Designing a minibinder against FliW

The target was the bacterial flagellar assembly factor FliW.

Target sequence: MITFPTTRFGSLQVREEQIIHFPNGLFGFPDLKRYILLDHKDTEIKWLQAVDDADVAFIVINPFLINPSYQFDIPDAGKELIGLEDINDLAVLVIVRVENNTLLANFHGPIILNSATRLGAQLVVESPSVYAYNIETSSLQK

Starting binder sequence: MKIVQENDLYIILEFKKKDGIIYHFVIPKKLKLILLVVTKKGQIIDNKKIKDPEKAKKLLKKIE

The two are predicted to dock like this:
Amino acid sequence: MITFPTTRFGSLQVREEQIIHFPNGLFGFPDLKRYILLDHKDTEIKWLQAVDDADVAFIVINPFLINPSYQFDIPDAGKELIGLEDINDLAVLVIVRVENNTLLANFHGPIILNSATRLGAQLVVESPSVYAYNIETSSLQK
Amino acid sequence: MKIVQENDLYIILEFKKKDGIIYHFVIPKKLKLILLVVTKKGQIIDNKKIKDPEKAKKLLKKIE
Repeated sequence: MITFPTTRFGSLQVREEQIIHFPNGLFGFPDLKRYILLDHKDTEIKWLQAVDDADVAFIVINPFLINPSYQFDIPDAGKELIGLEDINDLAVLVIVRVENNTLLANFHGPIILNSATRLGAQLVVESPSVYAYNIETSSLQK
Repeated sequence: MKIVQENDLYIILEFKKKDGIIYHFVIPKKLKLILLVVTKKGQIIDNKKIKDPEKAKKLLKKIE
């Protein structure tokens, strides 16, 4: 069990196996390498909270829920970085931000996670579209 | 402006402005696009894709 402060959620206590390790950090945050995923109420939105910085957290979603046709190539260096050997271990998240009640998703900078190794990486990918996604009241409430 | 990260996947250039805004240009090694991530006080306040290297150079001049 590890305990750490957060600005948004107070002091959290998590099992060490819940920690996701990003060897290269996230874009703009190379020194923050340990994260946890937290549910946001009963919505499909999650928080990717830095363990080592109480103020740093990102809103993330599964991009396939917004665009079922979303796809991209994972470079071999990315697969090696997270130790990805079985595609069934792969999870994909994108960072979103809220601007004027619109959810703006970064489909060109997906985060890949390997559930077996607990390693993650952020990639730059070519994507055919950028979605502006309005936040639905039902998605944020129970 | 400086290189703050280099690995097999990309190079990241950082430019810090006086008002606390930080620009990160993520330059992948095998794709012809640049991802711009803009932060302030540890929060992402903008991101966008730049397909044209000349547009990226012009943006760098404007933020300097």

Every structure and outcome here came from computer prediction, not from laboratory measurement.

Step 1. Asn47Leu changed a residue on the binder's fifth strand that only grazed the target's Arg97 and Asn106. The replacement was predicted to strengthen binding, and the variant became the template, the design on which further replacements were made. Leu47 rested against Asn106, while the binder's Asp46 lost its salt bridge to Arg97. This trade did not clearly explain the gain.

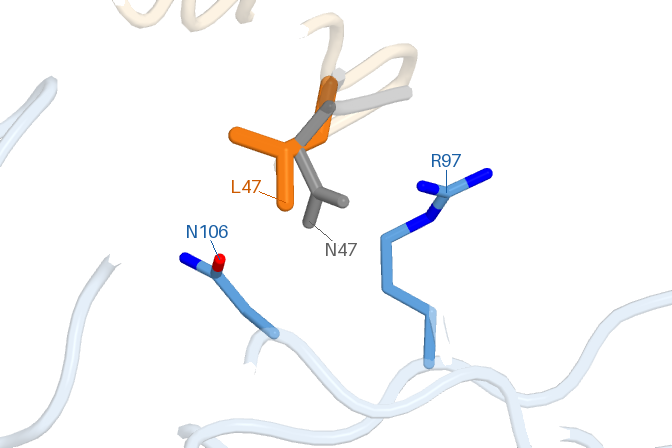
Asn47Leu, with the old side chain in gray, the new one in orange, and the target's Arg97 and Asn106 in blue. The close-ups each come from a single predicted structure, whose polar contacts are dashed; the text counts only contacts that most of the models share.

Step 2. Ile44Glu put a charge on the fifth strand, where isoleucine lay against FliW's Phe29, Phe58 and Arg97. The variant was predicted to bind far more weakly and was dropped. Glu44 formed a salt bridge with Arg97 but gave up the aromatic contacts, which suggested that an ion pair could not make up for nonpolar packing here.

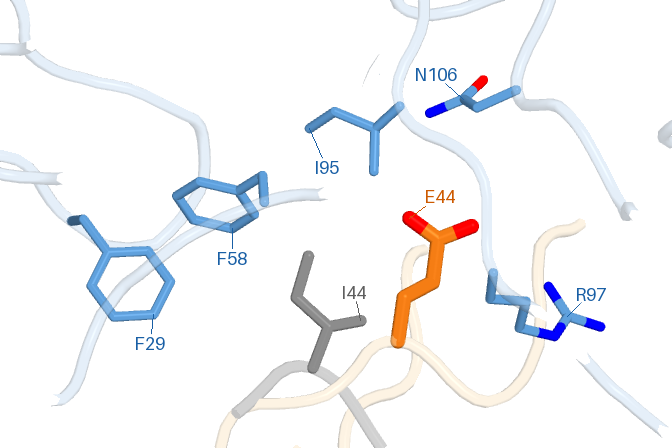
Ile44Glu beside the target's Phe29, Phe58, Ile95 and Arg97.

Step 3. Leu35Glu replaced a fourth-strand leucine that touched the target's Phe27, His108 and Val124. It underperformed in silico, so the template stayed. Glu35 exchanged those contacts for a hydrogen bond to FliW's Asn106, and the binder's Lys51 lost its salt bridge to the target's Glu126. A carboxylate probably suited this largely nonpolar patch poorly.

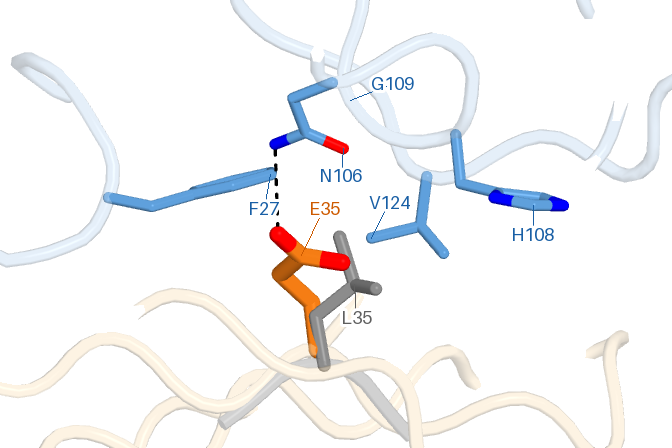
Leu35Glu with FliW's Phe27, Asn106, His108 and Val124.

Step 4. Asn7Pro, Val26Ala, Leu33Phe and Gly42Ser came together. In the template, Val26 touched FliW's Phe27 and Val124, and Leu33 its His108 and Val124; Asn7 only brushed its Asn24, and Gly42 its Phe29, Asp55 and Val56. The variant was expected to be a much weaker binder and was discarded. It could not be placed reliably on the target, and no single replacement could be blamed.

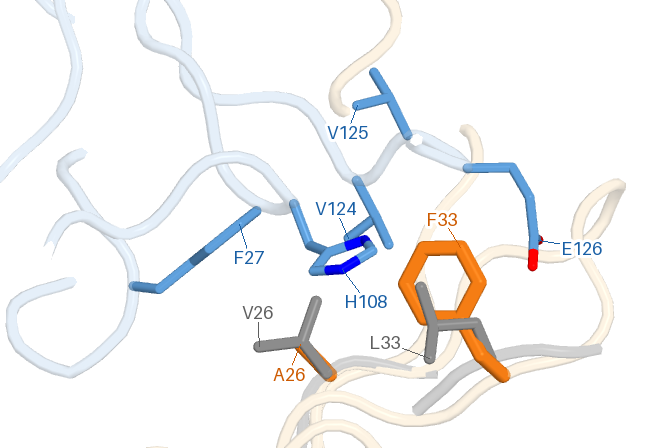
Leu33Phe and Val26Ala, overlaid on the template's pose, near FliW's Phe27, His108 and Val124.

Step 5. His24Gln, Gly42Tyr, Ile44Pro and Leu47Tyr were combined. His24 had touched the target's Gly28, Ile44 its Phe29, Phe58 and Arg97, and Leu47 its Asn106, while Gly42 had skimmed the surface around its Phe29. The set was predicted to weaken binding greatly and was not kept. The binder shifted: Tyr42 met FliW's Phe29, Pro44 its Ile95, and Tyr47 its Ala105 and Asn106, while Gln24 made little contact. Proline lacks an amide hydrogen and may have disturbed the fifth strand, but its effect was not isolated.

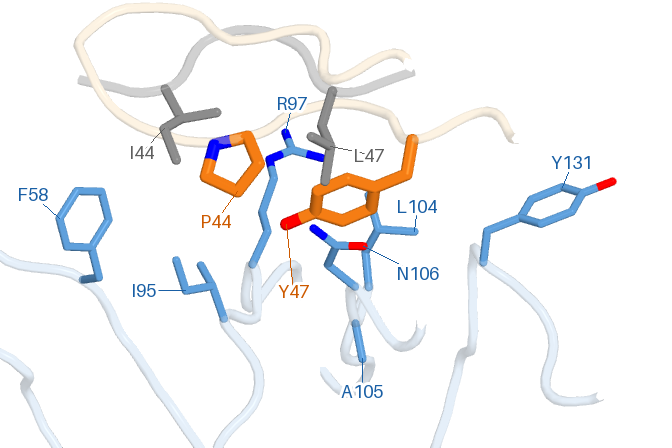
Leu47Tyr and Ile44Pro with the target's Phe58, Ile95, Ala105 and Asn106.

Step 6. Ile12Glu altered a second-strand residue that leaned on FliW's Phe27. The variant was predicted to bind more tightly and became the template. Glu12 hydrogen-bonded to the backbone of the target's Gly28; elsewhere, the binder's Asn7 gained contact with FliW's Asn24, and Leu9 with its Gly78 and Leu123. The carboxylate probably helped because the target's loop offered it a backbone partner.

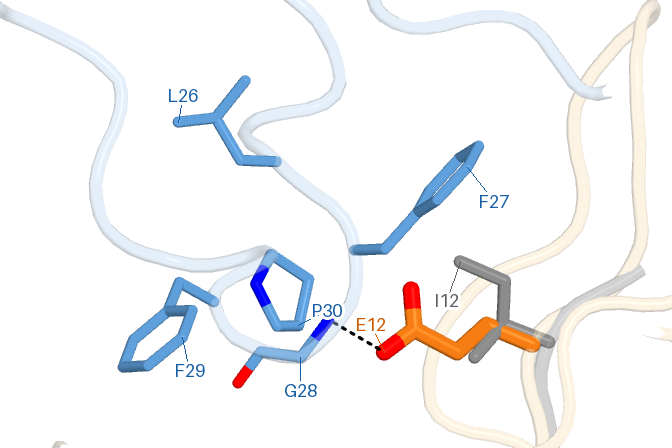
Ile12Glu beside the target's Phe27, Gly28 and Phe29.

Step 7. Asp8Lys reversed the charge of a binder loop residue that scarcely reached FliW's Ala77. Predicted binding was much weaker, and Asp8 stayed. No dependable arrangement of the complex emerged, and the aspartate's slight contact did not explain so large a loss.

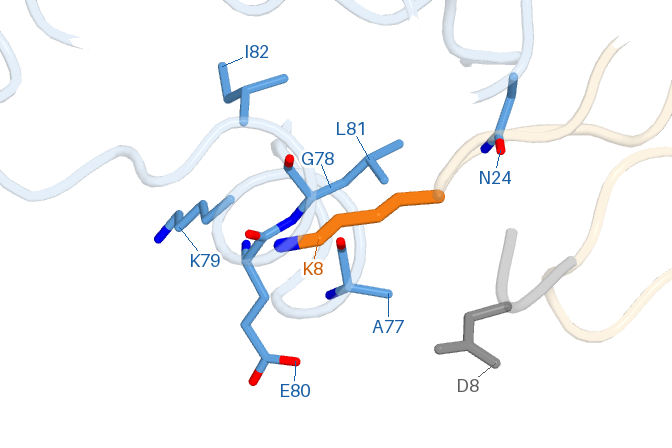
Asp8Lys, overlaid on the template's pose, near FliW's Ala77, Lys79 and Glu80.

Step 8. Leu9Arg, Leu35Val, Ile44Leu and Lys49Arg were made at once. Leu9 had sat against the target's Pro75, Ala77, Gly78 and Leu123, Leu35 against its Phe27, His108 and Val124, and Ile44 against its Phe29, Phe58 and Ile95; Lys49 had hydrogen-bonded to its His108. The combination underperformed badly in silico and was set aside. Its position on FliW was uncertain. Arginine in the nonpolar site of Leu9 was one possible cause among several.

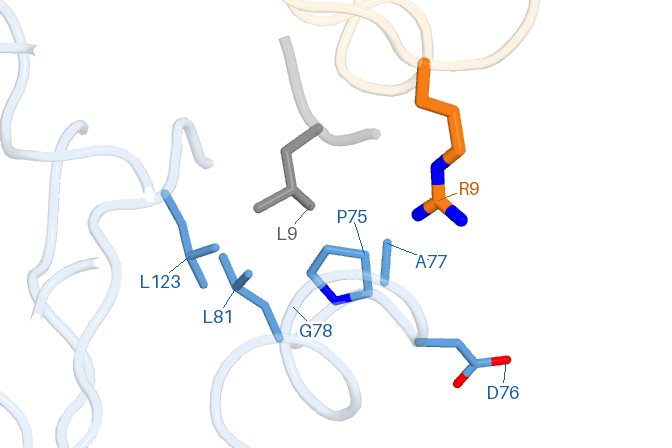
Leu9Arg, overlaid on the template's pose, with FliW's Pro75, Ala77, Gly78 and Leu123.

Step 9. Glu12Gln, Leu33Phe, Val37Trp and Gln43Phe were tried together. Glu12 and Gln43 had hydrogen-bonded to the target's backbone at Gly28 and Asp55, respectively; Leu33 had touched its Val124, and Val37 had grazed its Phe27. The result was expected to be a far weaker binder, leaving the template unchanged. Without a trustworthy model of the complex, crowding by the aromatic rings and lost hydrogen bonding remained only guesses.

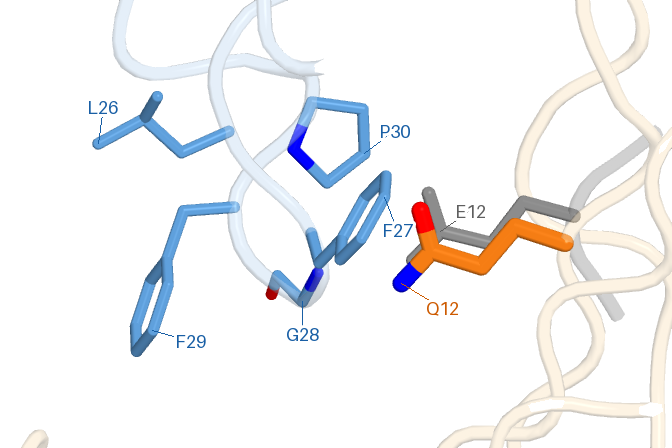
Glu12Gln beside the target's Phe27, Gly28 and Phe29.

Step 10. Leu47Asp introduced an acid where the binder's leucine rested on FliW's Asn106. Predicted binding was about the same, and the template kept leucine. Asp47 still touched Asn106 and added a salt bridge to the target's Arg97, which also hydrogen-bonded to the backbone of the binder's Ile45. The cost of stripping water from the charges may have offset these gains.

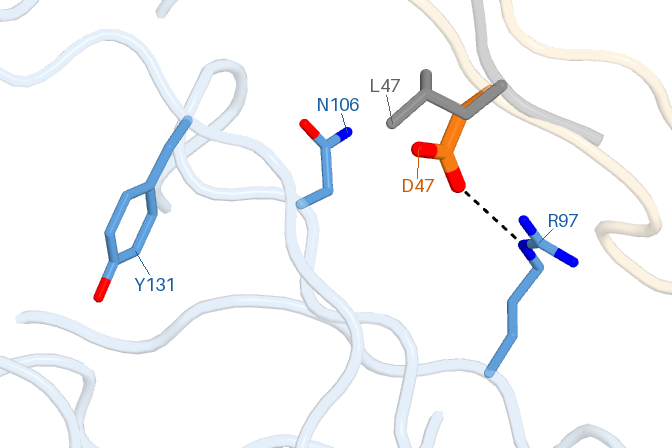
Leu47Asp with FliW's Arg97, Asn106 and Tyr131.

Step 11. Leu9Thr shortened the binder loop residue nestled against the target's Pro75, Ala77, Gly78 and Leu123. This replacement was predicted to weaken binding sharply and was rejected. No reliable binding mode was found. Threonine, smaller and more polar, probably could not fill the site as leucine had.

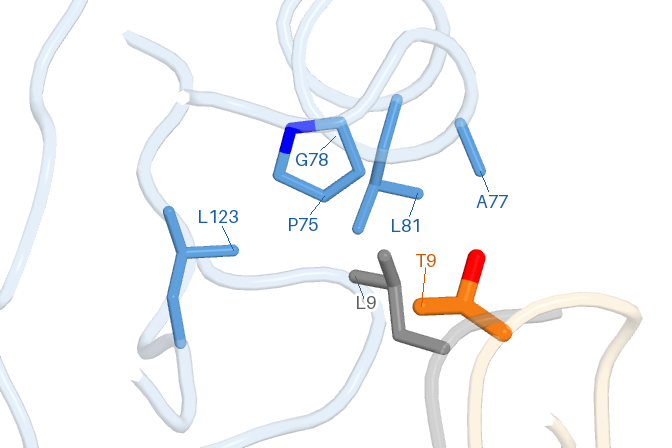
Leu9Thr, overlaid on the template's pose, with FliW's Pro75, Ala77, Gly78 and Leu123.

Step 12. Leu47Ala trimmed the binder side chain lying on FliW's Asn106. The variant roughly matched the template in silico and was not adopted. Ala47 hardly reached the target's Arg97 and Asn106, and the binder's Lys49 lost its hydrogen bond to the target's His108. Since alanine and aspartate both did about as well as leucine, the gain in step 1 may have owed more to removing asparagine than to adding nonpolar bulk.

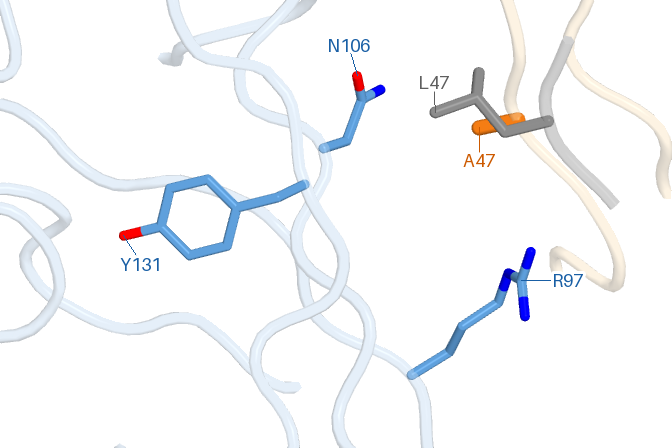
Leu47Ala with the target's Arg97, Asn106 and Tyr131.

Step 13. Gly42Phe added a large ring to the loop before the binder's fifth strand, where glycine lightly touched FliW's Phe29 and Val56. The variant was predicted to bind much more weakly, so glycine remained. The complex could not be modelled with confidence. The loop may have needed glycine's backbone freedom, or lacked room for the ring.

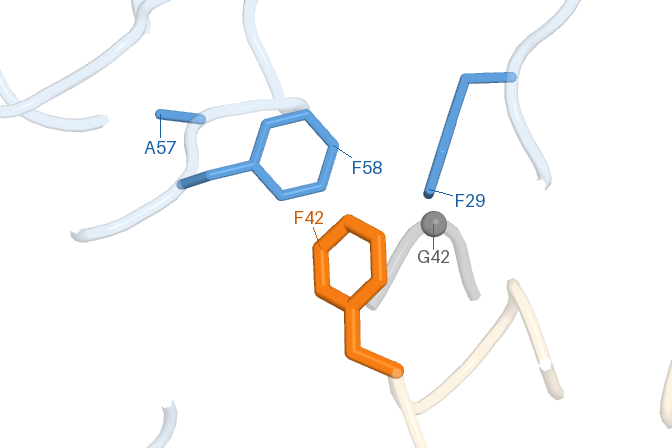
Gly42Phe, overlaid on the template's pose, near FliW's Phe29, Ala57 and Phe58.

Step 14. Leu9Glu placed a charge where the binder's leucine met the target's Pro75, Ala77, Gly78 and Leu123. It greatly underperformed the template in silico and was dropped. As with threonine, no credible placement emerged, supporting the inference that this site called for a sizeable nonpolar side chain.

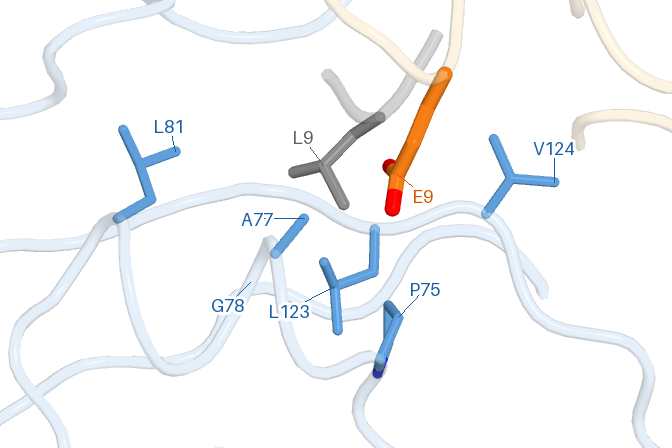
Leu9Glu, overlaid on the template's pose, with FliW's Pro75, Ala77, Gly78 and Leu123.

Step 15. Asn7Ala removed a first-strand amide side chain that lay against FliW's Asn24. A far weaker binder was expected, and Asn7 was retained. The variant's orientation on the target was unresolved. The modest contact did not readily account for this; asparagine may also have shaped the adjoining binder loop, which carried Leu9.

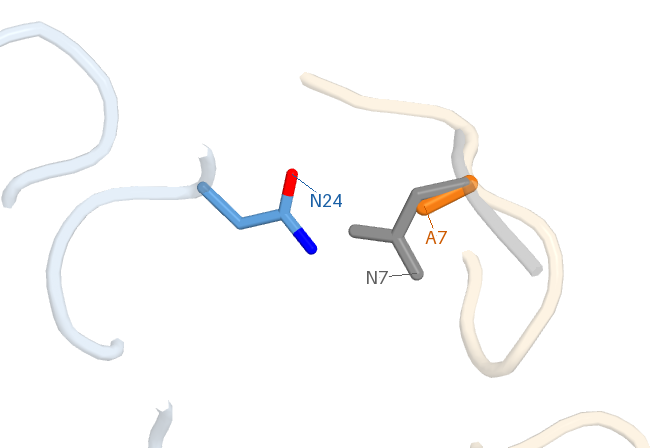
Asn7Ala, overlaid on the template's pose, beside FliW's Asn24.

Step 16. Pro28Arg replaced a third-strand proline that pressed on the target's Val124. Binding was predicted to weaken greatly, and the template stood. The prediction gave no dependable complex. A long, charged side chain was probably a poor substitute for a compact ring against valine, though the binder's own shape may also have suffered.

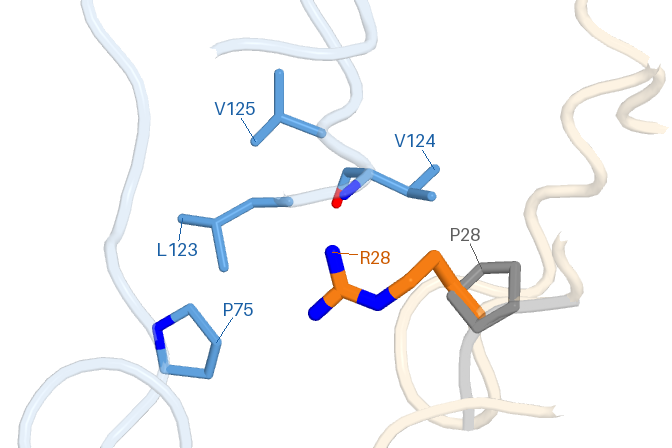
Pro28Arg, overlaid on the template's pose, near FliW's Leu123, Val124 and Val125.

Step 17. Leu31Asn, Val37Leu, Thr39Val and Leu47Asp were combined. Leu31, in a binder loop, had touched FliW's Val124 and Val125; on the fourth strand, Val37 had grazed its Phe27 and Thr39 had met its Phe29; Leu47 had rested on its Asn106. The variant outperformed the template in silico and replaced it. Asn31 hydrogen-bonded to the backbone of the target's Val124 and touched its Glu126, Leu37 and Val39 lay against its Phe27 and Phe29, respectively, and Asp47 formed a salt bridge with its Arg97. The binder's Lys49 lost its hydrogen bond and Lys51 its salt bridge. Fuller cover of Phe27 and the new backbone bond may have helped, but no replacement could be credited individually, and Leu47Asp alone had changed little.

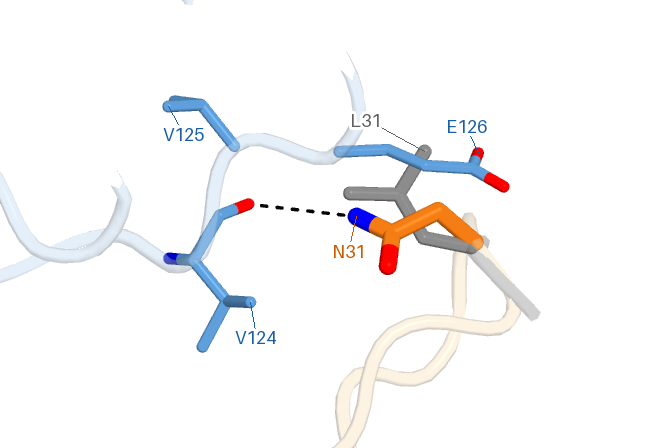
Leu31Asn with the target's Val124, Val125 and Glu126.

The design from step 17 was the best overall and was predicted to bind far more tightly than the start, with a confidently modelled interface. It carried Ile12Glu, Leu31Asn, Val37Leu, Thr39Val and Asn47Asp.

Final binder sequence: MKIVQENDLYIELEFKKKDGIIYHFVIPKKNKLILLLVVKKGQIIDDKKIKDPEKAKKLLKKIE

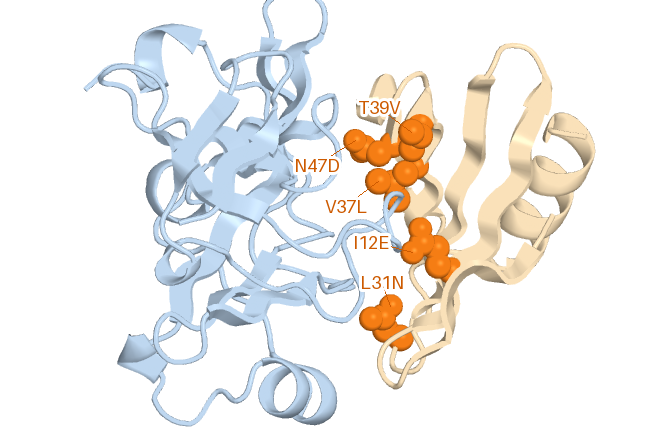
The final complex, with FliW in pale blue, the binder in pale orange, and side chains that differ from the start as orange spheres.

Overall, the predictions favored nonpolar binder side chains on FliW's nonpolar patches: Leu9 against the target's Pro75 and Leu123, Leu35 against its Phe27 and Val124, Ile44 against its Phe29 and Phe58, and Pro28 against its Val124. The charges tried at these positions were all disfavored, even when they made a new polar bond. Polar side chains fared better where the target's backbone offered a partner, as with Glu12 and possibly Asn31, which was favored only as part of a set including Leu37 and Val39. Binder position 47 accepted leucine, alanine or aspartate. The predictions also favored keeping the binder's Asn7, Asp8 and Gly42, in or beside loops, where replacements were costly despite little contact with the target.